Engineer: A methionine on a helix, with aromatic rings nearby, marks our site on an antibiotic biosynthesis monooxygenase from Actinomycetota. The binder is a nanobody, numbered sequentially along its chain.

The target is: MFVNLVRFPALVEGREAAFVEWFERSNKVYRDFPGFVLRRLLRSADGSYAAVVEHASELTFMAMHTSPERQQMWDEVEPLLQGRPEPAFFEVVDEVLPESCSLEDRS

The starting nanobody is: QVQLVESGGGLVQAGGSLRLSCAASGSLFGANFLGWYRQAPGKQRELVAVINQSGRTSYADSVEGRSTISSDNAKNTVYLQLSSLKPEDTAVYYCNAVNFNSSSSGGYDNYWGQGTQVTVSS

How do they meet?

Analyst: Structures and effects alike come from computation, not experiment. That methionine, target M62, touches binder F33, L47 and V98. Binder F100 lies against target F61, H65, P87 and F89, while binder R56 forms salt bridges with target E58 and E91.

Engineer: What does Y59S/F100L do, in CDR2 and CDR3?

Analyst: It is predicted to weaken binding, so we keep the start. No reliable pose emerges. Binder Y59 only grazes the target, so losing the well-packed F100 ring is the likelier cause, though the edits aren't separated.

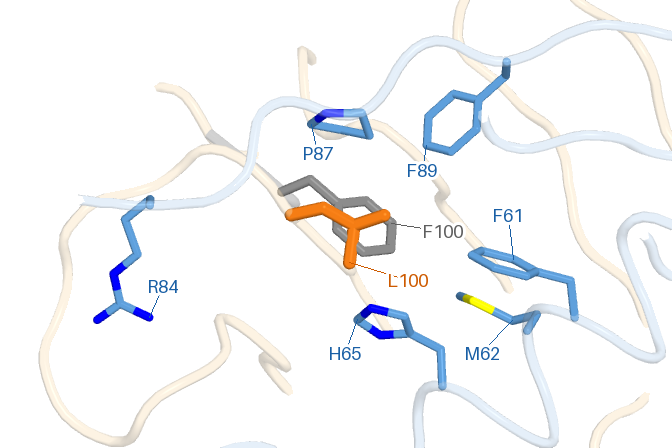
F100L near target F61, H65, P87 and F89, with the old side chain gray, the new one orange and target residues blue. Each close-up shows one of several predicted models, with close polar atoms joined by dashes; the discussion ignores those that don't recur across predictions.

Engineer: And N110Q, in CDR3?

Analyst: Predicted binding strengthens, making this the working design. Asparagine hardly reaches target T66, whereas glutamine, one carbon longer, rests against it. Binder Y108 also gains contact with T66, and binder S58 gains a hydrogen bond to the target's L59 backbone. The loop's backbone bonds to target R84 rearrange.

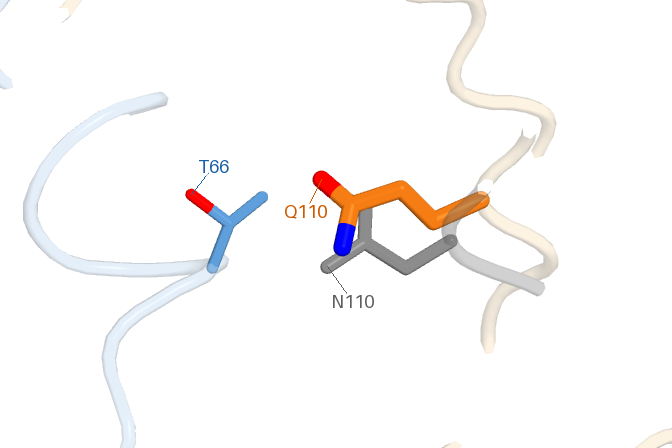
N110Q beside target T66.

Engineer: What about S58K/S103E, in CDR2 and CDR3?

Analyst: The pair is predicted to weaken binding sharply and is dropped. Binder S58 bonds to target L59, and the S103 backbone to target R84. With no trustworthy pose, I can't say which long, charged replacement interferes.

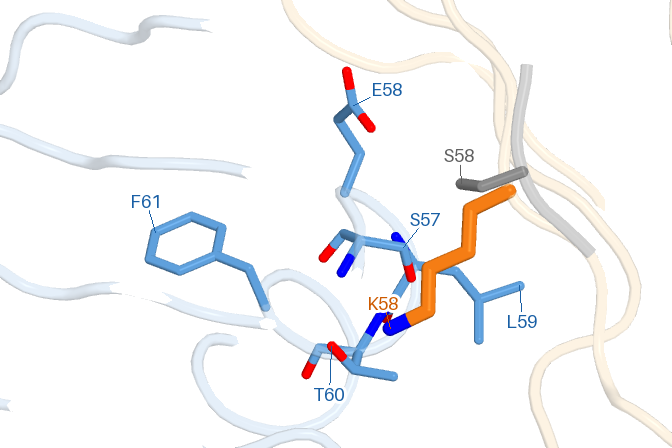
S58K laid onto the earlier pose, near target E58 and L59.

Engineer: Suppose we take S58N/F100G.

Analyst: Expected binding falls steeply, and the placement is uncertain. Glycine removes the ring covering target H65, P87 and F89 and may loosen the loop, but asparagine could share the blame.

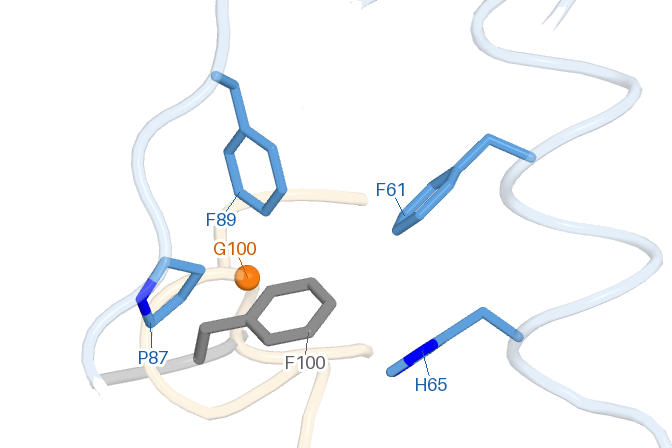
F100G near target F61, H65, P87 and F89.

Engineer: How does N32S/F100Y fare, in CDR1 and CDR3?

Analyst: It is predicted to weaken binding, so the working design stands. Tyrosine keeps the ring's packing and adds a hydrogen bond to target H65, but the shorter serine nearly loses target F89. An added hydrogen bond doesn't guarantee a net gain.

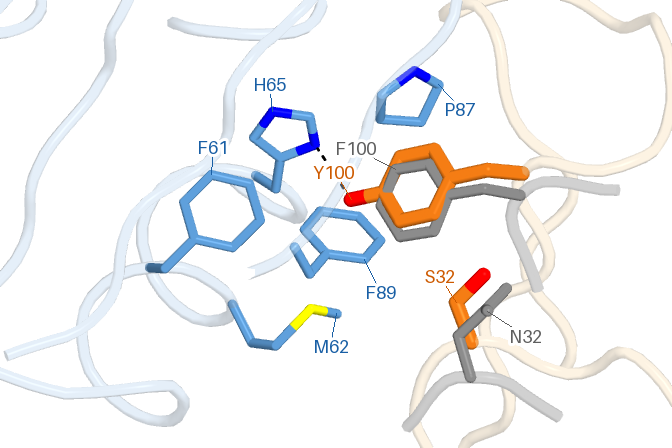
N32S/F100Y with target H65, P87 and F89.

Engineer: What comes of V98L/N101D, both in CDR3?

Analyst: These edits are predicted to strengthen binding, and both carry forward. Valine touches target M62, while the longer leucine spans M62 and T66. That plausibly outweighs the lost hydrogen bond from binder Y37 to T66. Neither residue at 101 makes steady contact here, though an indirect contribution is possible.

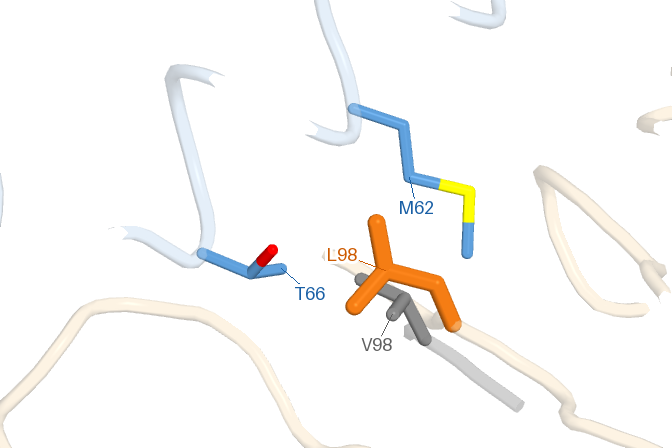
V98L against target M62 and T66.

Engineer: From there, F33L/S102Y in CDR1 and CDR3?

Analyst: Modelled binding is much weaker, so neither stays. Leucine retains target E58, F61, M62 and F89 but misses F2, which the ring reaches. Tyrosine trades a backbone hydrogen bond to target R84 for packing. Either loss could matter.

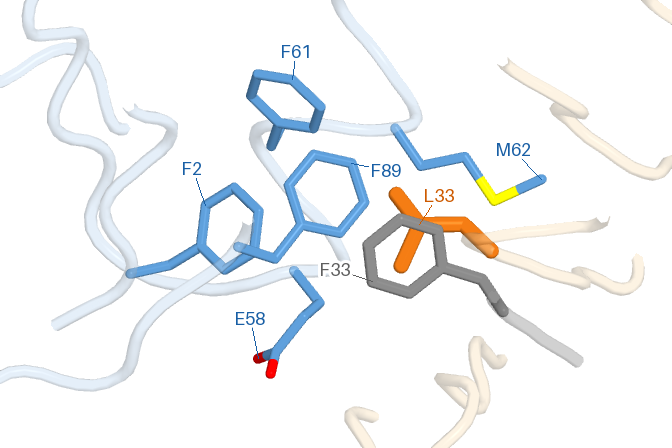
F33L among target F2, E58, F61, M62 and F89.

Engineer: And L98P/S104H within CDR3?

Analyst: They are predicted to weaken binding greatly, with no dependable pose. Proline could distort the backbone and forfeit leucine's hold on target M62 and T66. Histidine adds bulk where the loop bonds to target R84.

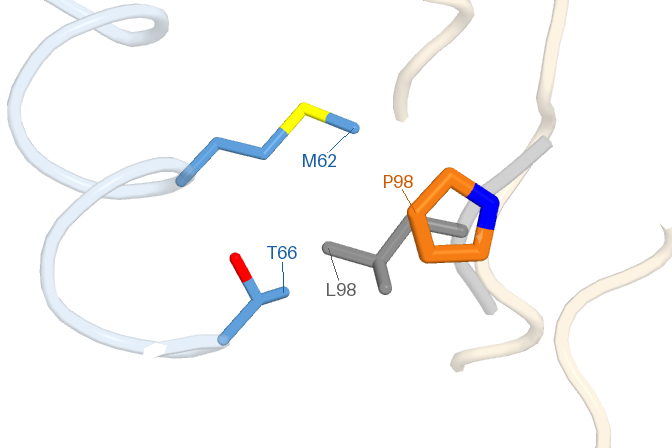
L98P laid onto the earlier pose, by target M62 and T66.

Engineer: What happens with F33Y/Y108L?

Analyst: Predicted binding drops heavily, and the complex can't be placed confidently. Tyrosine may push a hydroxyl into F33's largely nonpolar surroundings, while leucine removes the ring lying on target H65 and T66.

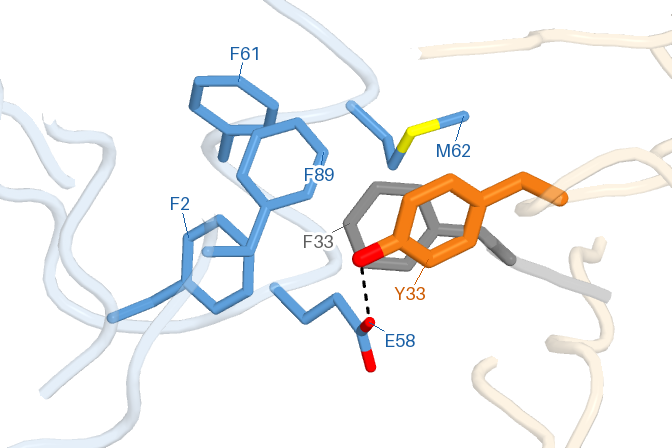
F33Y near target F2, F61, M62 and F89.

Engineer: How about two acids, S58E/S105D?

Analyst: This round is predicted to weaken binding severely. The new glutamate still bonds to the target backbone, but sits near the target's own E58, suggesting repulsion. Aspartate gives up serine's faint contacts with target Q71, W74 and R84.

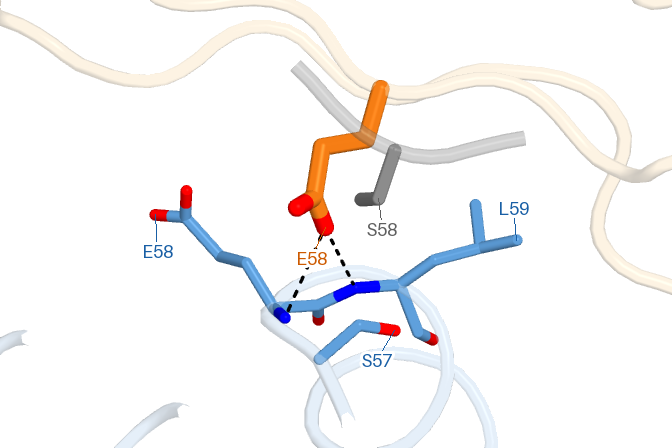
S58E near target S57, E58 and L59.

Engineer: And F33Y/G106D?

Analyst: Expect far weaker binding, again without a credible pose. Binder G106 bonds to target R70 through its backbone, perhaps in a shape aspartate resists. F33Y appears in both failed pairs, which casts suspicion without isolating it.

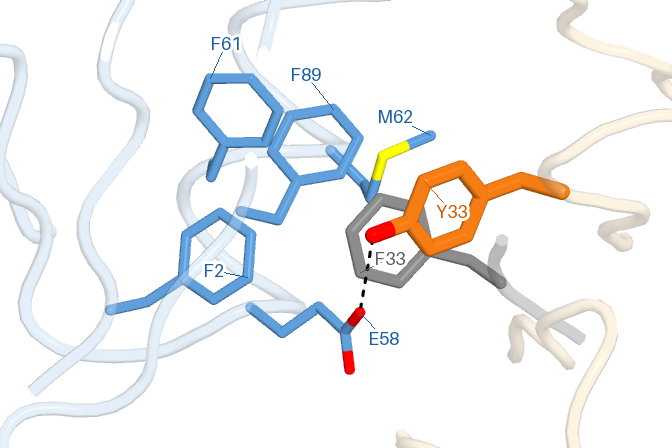
F33Y beside target F2, E58, F61, M62 and F89.

Engineer: What if a tyrosine moves along CDR3, with L98Y/Y108T?

Analyst: The swap is predicted to weaken binding considerably. Binder Y98 keeps target M62 and T66 and adds a hydrogen bond to H65, but T108 holds nothing steadily, and binder G106 loses target R70. The new ring apparently can't compensate.

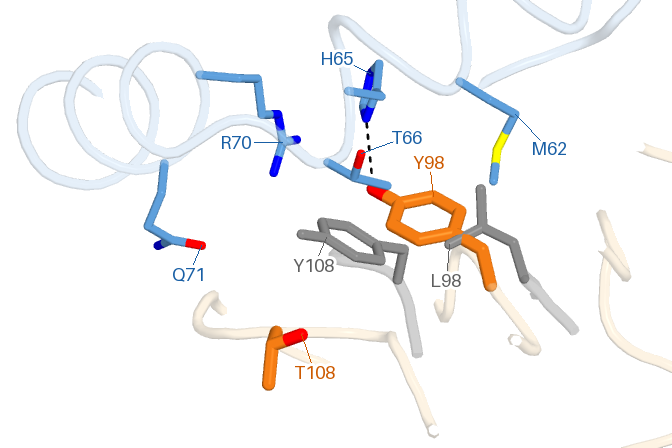
L98Y/Y108T with target M62, H65, T66 and R70.

Engineer: Then Y108F alone?

Analyst: Predicted binding is essentially unchanged, and the working design keeps tyrosine. Phenylalanine still covers target H65 and T66 and also touches R70, so the hydroxyl seems dispensable.

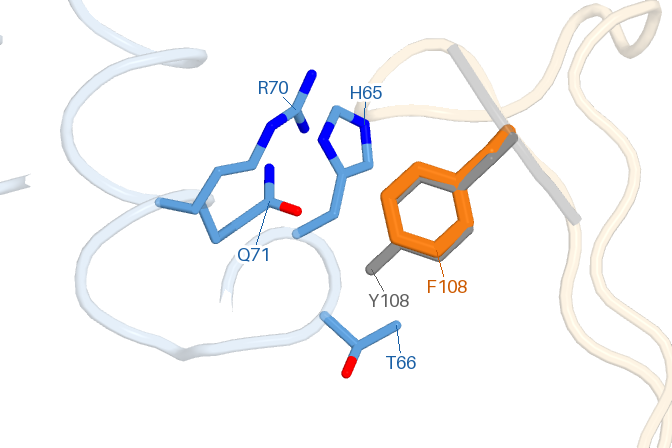
Y108F against target H65, T66 and R70.

Engineer: What does F100N do by itself?

Analyst: It is predicted to weaken binding drastically. Asparagine keeps target P87 and gains hydrogen bonds to R84 and P85, but abandons F61, H65 and F89. Polar links seem a poor substitute for a broad ring on this patch.

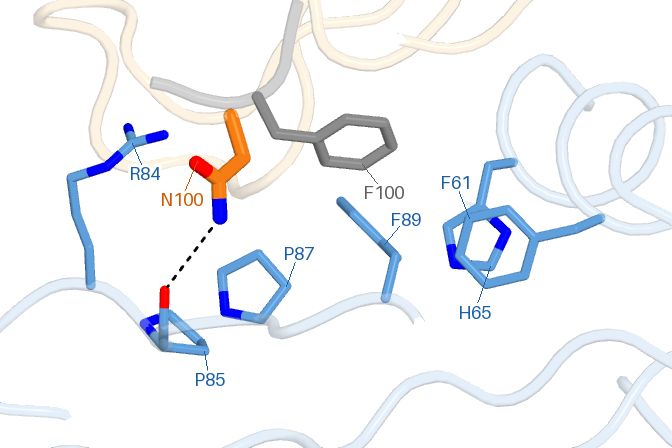
F100N near target F61, H65, R84, P85, P87 and F89.

Engineer: And F33N/S58N?

Analyst: Computed binding is far weaker, with the pose unresolved. A small amide is unlikely to replace F33's packing among the target's aromatic rings, and the S58 bond to target L59 may suffer too.

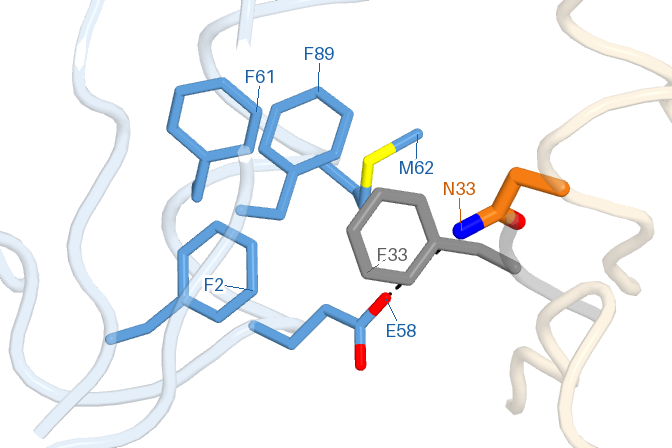
F33N near target F2, F61, M62 and F89.

Engineer: Where does N52L/N96A, in CDR2 and CDR3, leave us?

Analyst: With the same working design, since it is predicted to weaken binding substantially. Leucine touches target E58 but loses asparagine's hydrogen bond, probably leaving that carboxylate less well satisfied. Binder position 96 merely brushes target M62 either way.

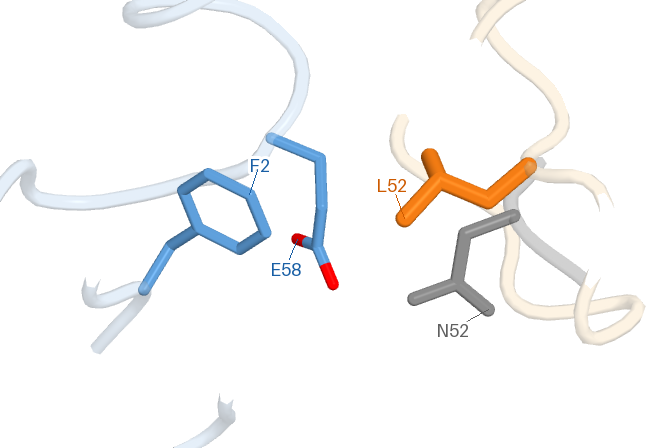
N52L beside target F2 and E58.

Engineer: What about the conservative S58T?

Analyst: Even this is predicted to weaken binding greatly, and no convincing pose forms. Threonine keeps a hydroxyl, so its extra methyl may crowd the approach to the target's L59 backbone.

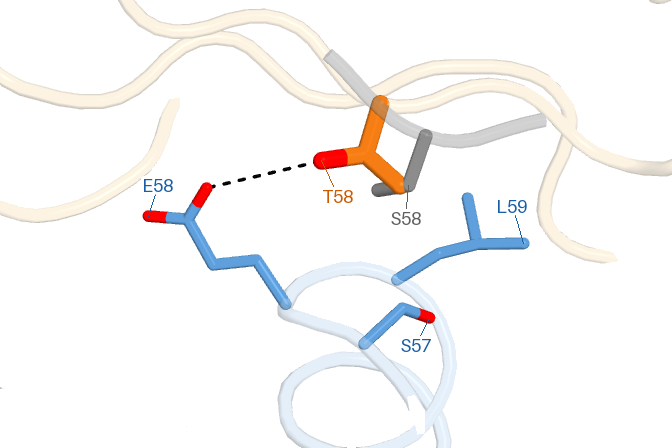
S58T near target S57, E58 and L59.

Engineer: And S58R?

Analyst: Predicted binding again falls sharply, with no settled pose, despite the nearby target acids. Every replacement tried here is larger than serine, so limited room is a plausible common explanation.

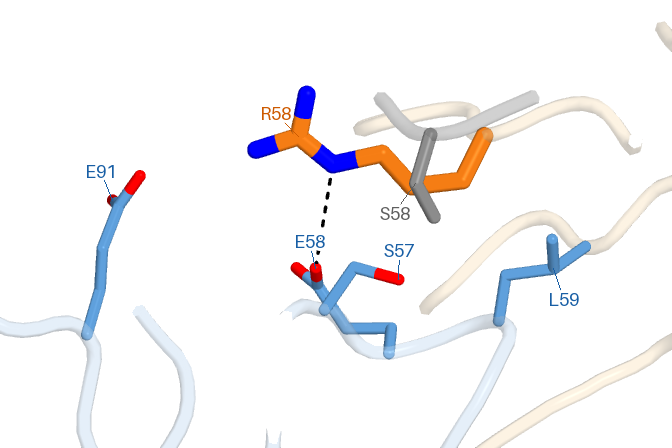
S58R near target E58, L59 and E91.

Engineer: What does S102E/G107D do in CDR3?

Analyst: It is predicted to strengthen binding, and both edits are kept. Glycine only skims target R84, whereas D107 forms a salt bridge with R70, hydrogen-bonds to H65 and leans on W74. Binder positions 102 and 106 lose their backbone bonds to target R84 and R70, respectively. Aspartate looks like the source of the gain, but it isn't tested alone.

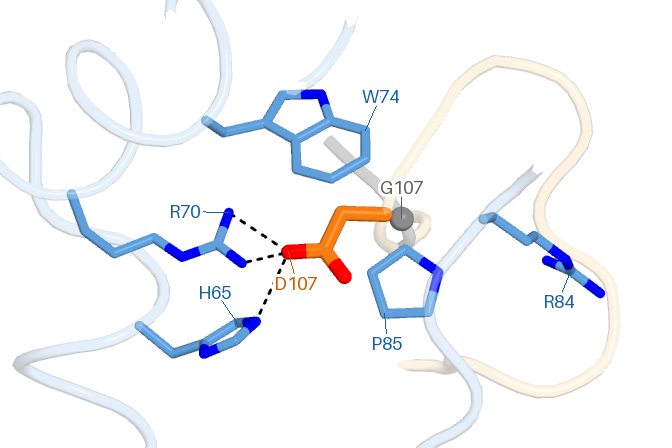
G107D among target H65, R70, W74 and R84.

Engineer: Which design is best overall?

Analyst: That one, carrying V98L/N101D/S102E/G107D/N110Q. Its predicted binding is much stronger than the start's, with moderate confidence in the interface.

Its sequence is: QVQLVESGGGLVQAGGSLRLSCAASGSLFGANFLGWYRQAPGKQRELVAVINQSGRTSYADSVEGRSTISSDNAKNTVYLQLSSLKPEDTAVYYCNALNFDESSSGDYDQYWGQGTQVTVSS

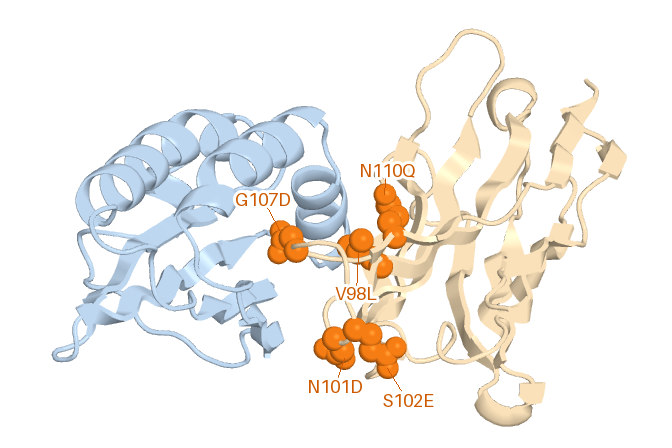
The final complex, with the target pale blue, the binder pale orange and side chains changed from the start as orange spheres.

Engineer: So what does this target want from a binder?

Analyst: The predictions favor phenylalanines at binder 33 and 100, against the target's aromatic patch around F61 and F89. Along the target helix, they favor leucine at 98 over M62 and T66, an aromatic ring at 108, and glutamine at 110 reaching T66.

Polar partners complete the fit: binder N52 and R56 at target E58, a small serine at binder 58 for the L59 backbone, and aspartate at binder 107 facing target R70 and H65. Avoid enlarging binder 58, trading the core rings for smaller side chains, or placing an acid beside target E58. Preferences drawn from paired edits remain the least certain.